Scientist: The target is a tRNA 2-thiouridine-synthesizing protein from Pseudoalteromonas ulvae, possibly one domain of it, and the binder is a nanobody.

Target sequence: MTLHIISKTSQHVPLDKIKPIVSSNDTVLLIADACYDFARYQQINSQQLLLLAPDATARLSTDDLAQLNTITHSQWVELTLTHQQIISW

Starting nanobody: QVQLVESGGGLVQPGGSLRLSCAASGSISDVIFMGWYRQAPGKQRELVAHIFEDGRIYYADSVKGRFTISRDNAKNTVYLQMNSLKPEDTAVYYCNELREEEDSDDDGPPKLKLSWGQGTQVTVSS

Predicted complex (target, then binder):
């Protein structure tokens, strides 16, 4: 089970490179400017898509946030403890 | 392989202060996050404070206003200043960090590694 951390918009990180590497059992976490592109990253077939709450709330409308799963910094640190591998995009 | 060494633990009276240090064997200027967990007897480990590469700092609610995390990149060290200590702060304090793994020279995306120190005991008792 792998944690994929994406920090940039899809213009900087090609979705075609990410999709083949992400397993359906994996977690995808969006931080920083990647939060702007949540809709494109939803195309990834992962077990869950998460957004870092301070980054998401700074970048997204309330309506968009209502449909998304956000986490705290403490939950982010805890995710790193429960995943066997961590990849940064 | 980065090694983390905690120091500064000890016995202190309630209301006292301690400063913990976490010295890394390599540069800390490019770690994703670095900080502190604690584990008290009979309890699950608890996140205390972490500093992130973009400078953001996060504290557990139980320590806000009393603890301060800082880093000194020249010394490759992260500090935890603990003021107004309470008996419930008694725990083993662990430093950890997340950084890019040294063998990520493959064409694939960078792999990250989580590293831990061995812990330092803090005891707050009269």
């Amino acid at each position: 089970m792998t944690l994929h951390i994406i920090s940039k918009t899809s213009q900087h990180v090609p979705l075609d490179k990410i999709k083949p590497i992400v397993s359906s059992n994996d977690t995808v976490l969006l931080i920083a400017d990647a939060c702007y592109d949540f809709a494109r990253y939803q195309q990834i077939n992962s077990q869950q898509l998460l957004l870092l709450a301070p980054d998401a709330t700074a970048r997204l409308s309330t309506d968009d946030l209502a449909q998304l799963n956000t986490i705290t910094h403490s939950q982010w640190v805890e995710l790193t403890l429960t995943h066997q591998q961590i990849i940064s995009w | 392989q980065v090694q983390l060494v905690e120091s500064g633990g000890g016995l202190v009276q309630p209301g006292g202060s301690l400063r913990l240090s976490c010295a890394a064997s390599g540069s800390i200027s490019d770690v994703i996050f670095m900080g502190w967990y604690r584990q008290a007897p009979g309890k699950q480990r608890e996140l205390v404070a972490h500093i992130f590469e973009d400078g953001r700092i996060y504290y557990a609610d139980s320590v806000k206003g009393r603890f301060t995390i800082s880093r000194d990149n020249a010394k490759n060290t992260v500090y935890l200043q603990m003021n107004s200590l309470k008996p419930e702060d008694t725990a083993v304090y662990y430093c950890n960090e997340l950084r890019e793994e040294e063998d990520s020279d493959d064409d694939g995306p960078p792999k990250l590694k989580l590293s831990w120190g061995q812990g330092t005991q803090v005891t707050v008792s009269s």

Where is the site?

Colleague: Mainly on the target's helix from His73 to Leu81 and its strand from Gln85 to Trp89. All structures and binding outcomes here are computed predictions, not measurements. Numbering is sequential along each chain, with no antibody scheme.

Scientist: Is Arg56Thr, in CDR2, an upgrade over the starting nanobody?

Colleague: Yes, it's a predicted upgrade. Arginine's salt bridge with target Asp55 gives way to threonine packing against target His73, where a shorter side chain may fit better. Binder His50 and Asp54 gain hydrogen bonds to target Ser74 and His73 respectively, though binder Tyr37 loses target Val77 and Glu78. This mutant becomes the parent sequence, the base for further replacements.

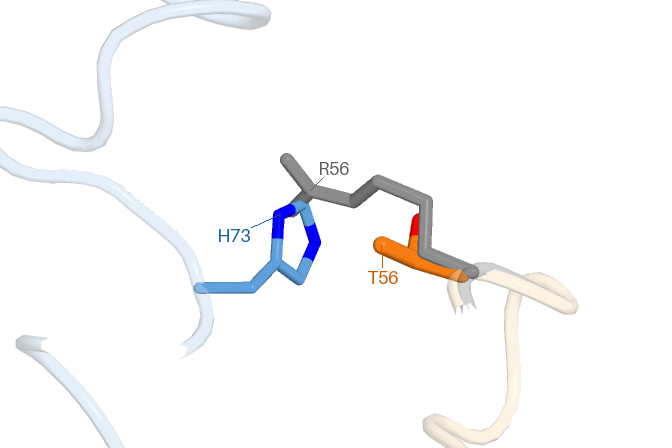
Arg56Thr beside target His73, with the old side chain gray, the new one orange and target residues blue. Here and below, any dashes link polar atoms that lie close in one sampled model; a bond that most other predictions lack is treated as absent in the text.

Scientist: Is the nanobody a worse binder after Lys111Ile, in CDR3?

Colleague: No, it's predicted to bind about the same. Lysine only grazes target Gln85, Ile86 and Ile87, and isoleucine grazes just Ile86, so little seems at stake. The parent sequence stays.

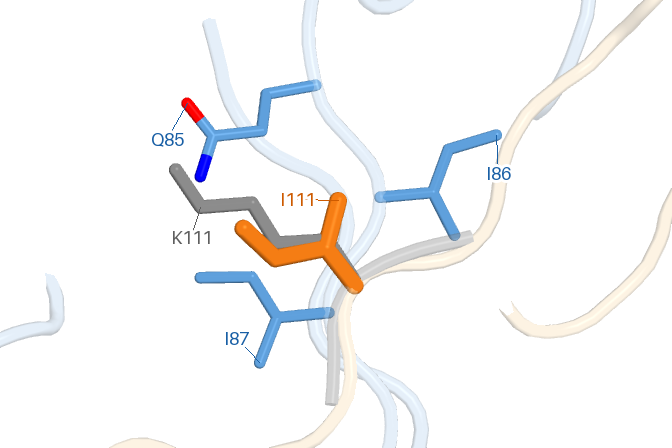
Lys111Ile with target Gln85, Ile86 and Ile87.

Scientist: Does it attach better with Phe52Tyr in CDR2 plus Leu112Trp in CDR3?

Colleague: No, far less well in the prediction. In the parent sequence, Phe52 rests against target His73, Trp76 and Val77, while Leu112 contacts target Ile86 and Ser88 and shares a backbone hydrogen bond with Ile86. The mutant cannot be placed reliably, so its contacts are unknown, and neither replacement can be singled out. Both are dropped.

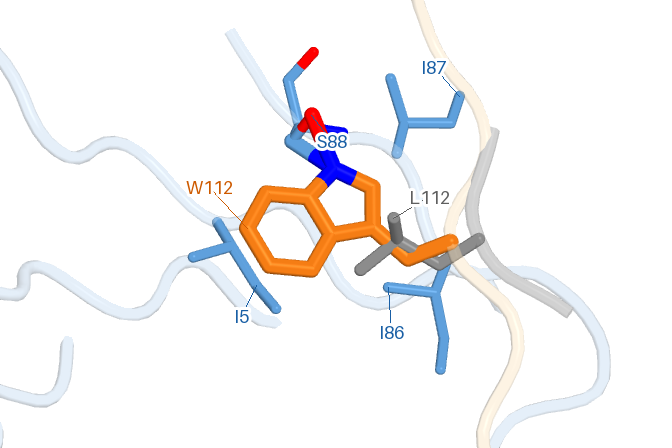
Leu112Trp with target Ile5, Ile86, Ile87 and Ser88.

Scientist: Would it bind better or worse after Leu98Met, in CDR3?

Colleague: Worse, as modelled. Leucine brushes target Thr80 and Ile86, and the more flexible methionine packs against both. That fuller contact doesn't explain the loss, and leucine stays.

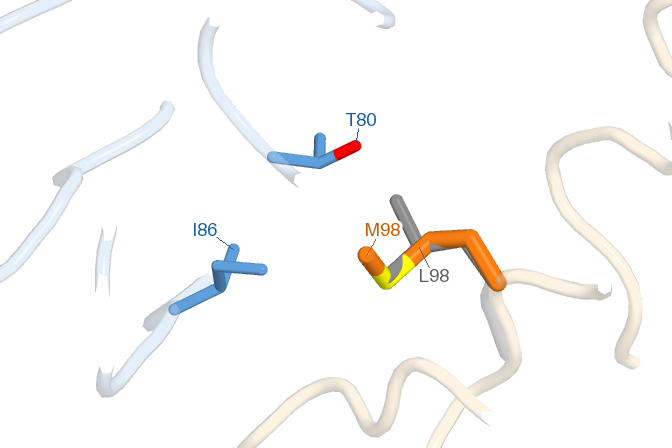
Leu98Met with target Thr80 and Ile86.

Scientist: Is Leu112Ile an upgrade over the parent sequence?

Colleague: No, it's a large predicted downgrade, with no dependable pose. Isoleucine is just as hydrophobic but branches closer to the backbone, which may disturb the pairing with target Ile86 and the fit against Ser88. Leucine is retained.

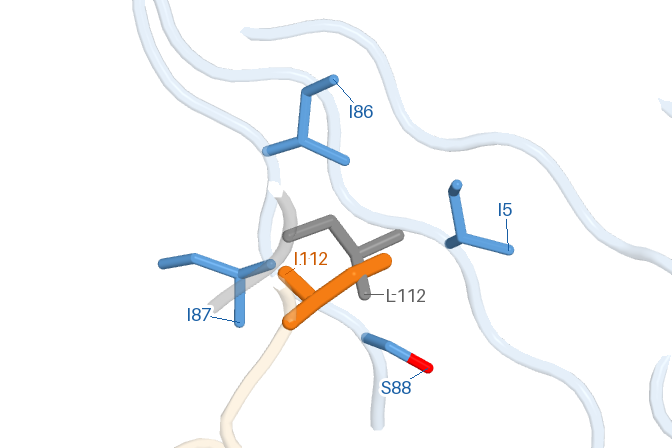
Leu112Ile with target Ile5, Ile86, Ile87 and Ser88.

Scientist: Is it a worse binder after Asp54Ser, in CDR2?

Colleague: No, computed binding is about the same. Aspartate's hydrogen bond to target His73 becomes a glancing contact, suggesting that the bond contributes little. The parent sequence is unchanged.

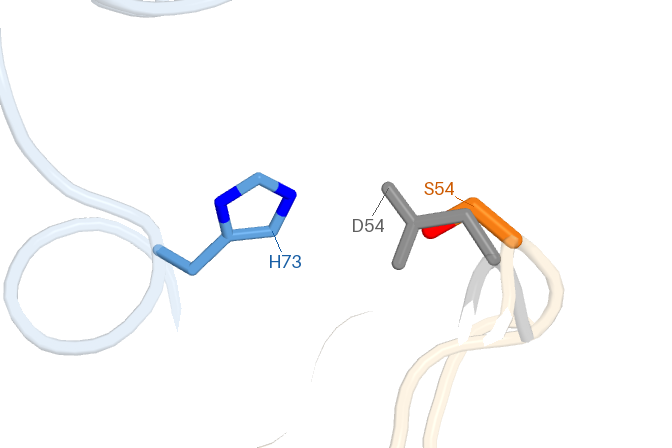
Asp54Ser beside target His73.

Scientist: Does it attach better after Phe52Asn?

Colleague: No, it's expected to attach far less well. The small, polar asparagine only skims target Leu52, His73 and Trp76, and no longer reaches Val77. Despite new contacts elsewhere, binder His50 and Asp54 lose their hydrogen bonds. The aromatic ring probably seats CDR2 on the helix, and it stays.

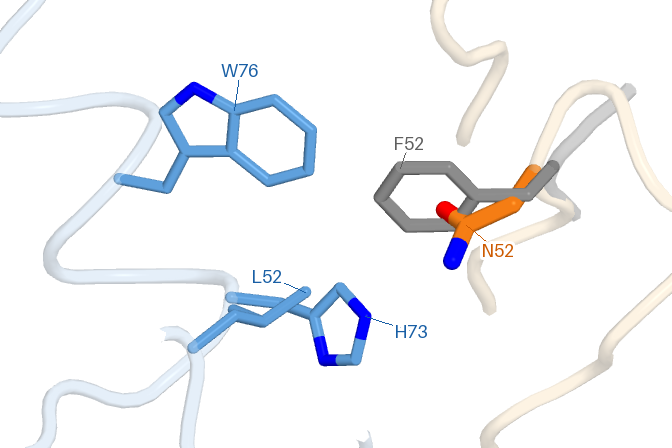
Phe52Asn with target Leu52, His73 and Trp76.

Scientist: Would Phe52Ser with Lys111Ser bind better or worse?

Colleague: Far worse, by prediction. Binder Ser52 makes no lasting contact, Ser111 hydrogen-bonds to target Gln85, and the nanobody shifts. Losing the ring is a plausible cause, given Phe52Asn, but this mutant doesn't separate the replacements. Neither is kept.

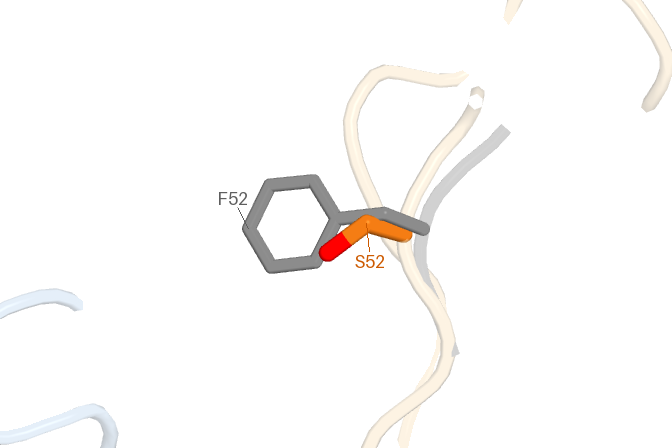
Phe52Ser, with no target residue near enough to draw.

Scientist: Is Asp30Arg in CDR1 with Gly108Tyr in CDR3 an upgrade?

Colleague: Yes, it's a modelled upgrade. Neither position touches the target steadily before or after, so the contacts offer no explanation. Altered charge or a less flexible loop might help, but the credit can't be divided. Both enter the parent sequence.

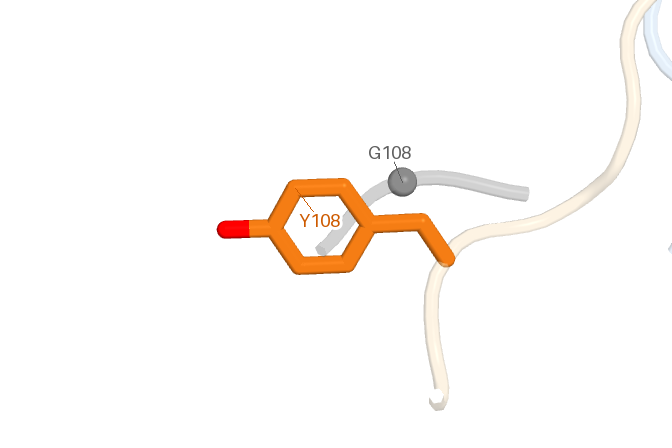
Gly108Tyr, with no target residue near enough to draw.

Scientist: Is it a worse binder after Thr56Leu and Leu112Ala?

Colleague: Yes, predicted binding is far worse. Binder Leu56 still meets target His73, and Ala112 keeps its backbone bond and packing with target Ile86 but loses Ser88. The pose moves, and binder Phe52 loses target Val77. Backbone pairing may need a fuller side chain behind it, though either replacement could be responsible. Both are discarded.

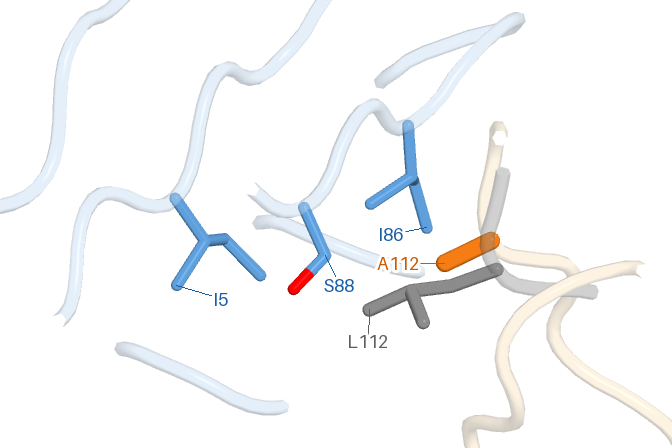
Leu112Ala with target Ile5, Ile86 and Ser88.

Scientist: Does it attach better after His50Arg, in CDR2?

Colleague: No, far less well, as computed. Histidine lies against target His73 and Val77 and hydrogen-bonds to Ser74. The long, charged arginine may not fit there, although the mutant's placement is too uncertain to tell. Histidine stays.

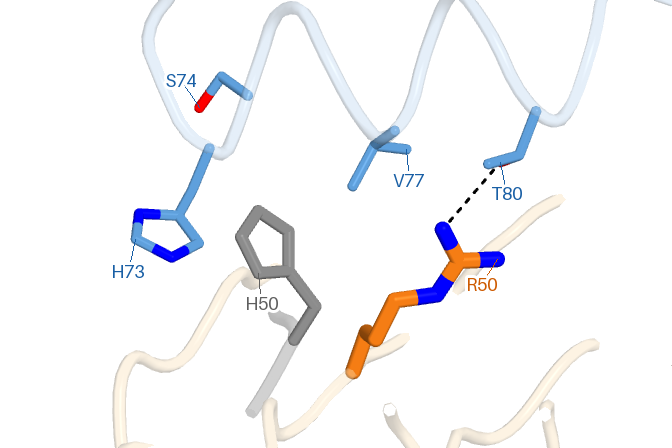
His50Arg with target His73, Ser74, Val77 and Thr80.

Scientist: Would it bind better or worse with Glu100Leu and Leu112Asn, both in CDR3?

Colleague: Far worse, the prediction says. Binder position 100 has no steady contact either way. Asn112 hydrogen-bonds to target Ser88, but leucine's packing and its backbone bond to target Ile86 disappear, and the pose shifts. That loss is a likely contributor, though it isn't isolated here. The parent sequence stands.

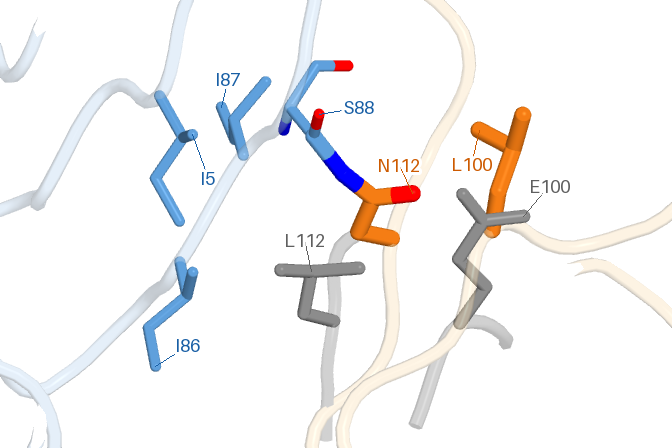
Leu112Asn and Glu100Leu with target Ile5, Ile86, Ile87 and Ser88.

Scientist: Is Phe33Trp, in CDR1, an upgrade?

Colleague: No, it's a predicted downgrade. Both rings contact target Val77 and Thr80, but binder His50 loses its hydrogen bond to target Ser74. The larger ring may nudge its neighbours. Phenylalanine remains.

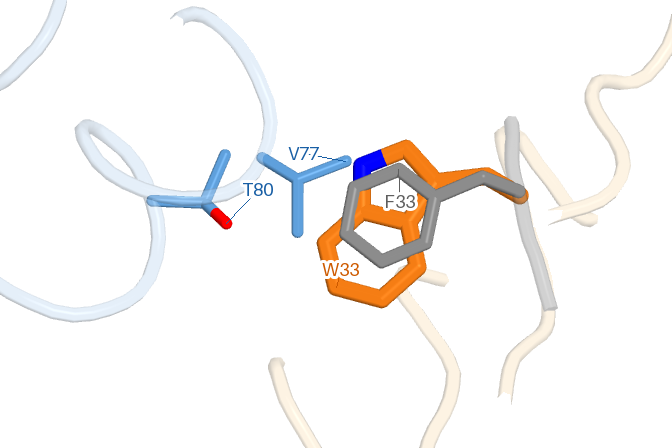
Phe33Trp with target Val77 and Thr80.

Scientist: Is it a worse binder after Tyr58Asp, in CDR2?

Colleague: No, it's predicted to bind better. Tyrosine hardly reaches target Ser74, whereas aspartate hydrogen-bonds to it and sits against both it and His73. Binder Tyr37 regains target Val77 and Glu78, including the hydrogen bond to Glu78, while binder His50 loses target His73 and Ser74. A short hydrogen-bond acceptor seems to suit this polar spot. Asp58 joins the parent sequence.

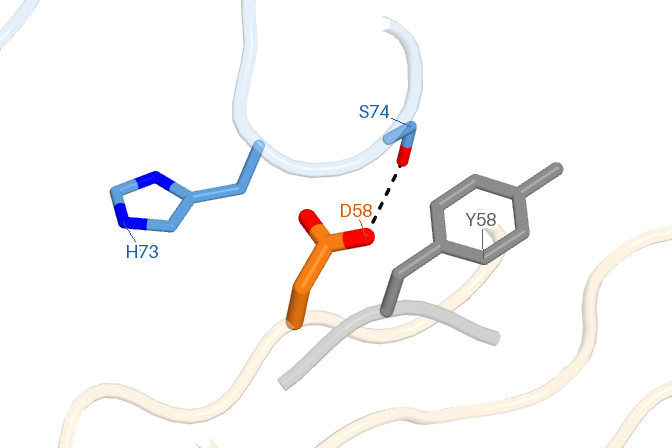
Tyr58Asp with target His73 and Ser74.

Scientist: Does it attach better with Phe52Tyr alone?

Colleague: No, modelled attachment is far weaker. Tyrosine keeps target His73 and Trp76 but loses Val77. Binder Leu47 also loses that valine, and binder Tyr37 stops packing against target Glu78 and Leu81. The added hydroxyl is apparently hard to accommodate, and phenylalanine stays.

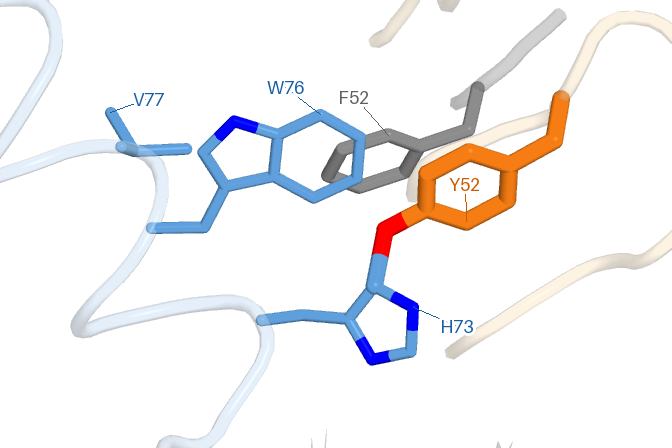
Phe52Tyr with target His73, Trp76 and Val77.

Scientist: Would Phe52Tyr plus Asn96Val, in CDR3, bind better or worse than the parent sequence?

Colleague: Far worse, as predicted. Tyrosine again misses target Val77, and valine gives up asparagine's faint contact with target Leu81. Binder Asp58 also stops packing against target Ser74. Asn96Val provides no rescue, and neither replacement is kept.

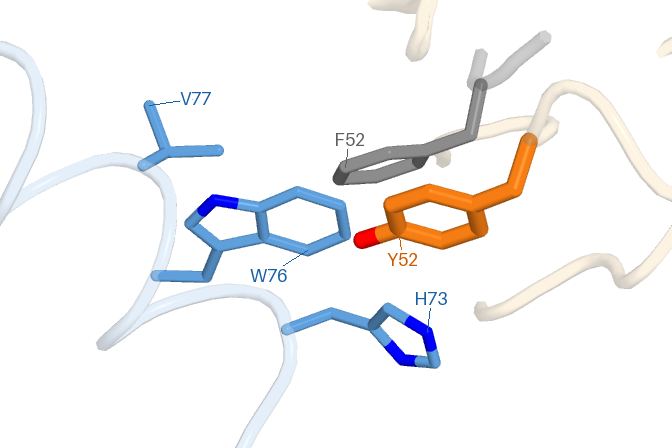
Phe52Tyr beside target His73, Trp76 and Val77.

Scientist: Is Thr56Ala an upgrade?

Colleague: No, it's a sideways move in predicted binding. Alanine contacts target His73 as threonine does, suggesting that a small side chain suffices without the hydroxyl. Threonine stays.

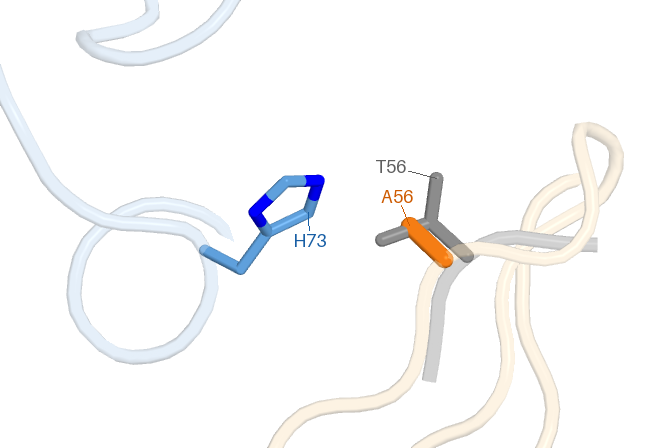
Thr56Ala beside target His73.

Scientist: Which design is best overall?

Colleague: The one carrying Asp30Arg, Arg56Thr, Tyr58Asp and Gly108Tyr. It is predicted to bind far better than the starting nanobody, with a confidently modelled interface.

Final sequence: QVQLVESGGGLVQPGGSLRLSCAASGSISRVIFMGWYRQAPGKQRELVAHIFEDGTIDYADSVKGRFTISRDNAKNTVYLQMNSLKPEDTAVYYCNELREEEDSDDDYPPKLKLSWGQGTQVTVSS

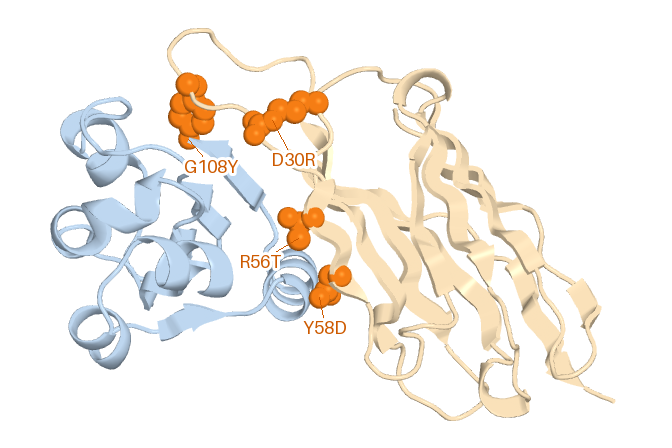
The final complex, with the target pale blue, the binder pale orange and side chains that differ from the start as orange spheres.

Scientist: What does this target want from a binder?

Colleague: The predictions favor a largely hydrophobic grip on the helix, combined with backbone pairing along the strand. Binder Ile32, Phe33, Tyr37, Leu47, His50 and Phe52 cover the helix around target Trp76 and Val77, while binder Leu114 and Trp116 cover target Leu81. On the strand, binder Pro110 and Leu112 form backbone bonds with target Ser88 and Ile86 respectively, and binder Pro109 rests against target Ile87 and Trp89.

In the binder, they favor phenylalanine at 52, leucine at 112 and histidine at 50, with a small residue at 56 and aspartate at 58. Arg30 and Tyr108 are favored as a pair, for unclear reasons. They argue against polar replacements at 52, arginine at 50, tryptophan at 33 and methionine at 98. Similar chemistry is no guarantee either: even Phe52Tyr and Leu112Ile sharply weaken predicted binding.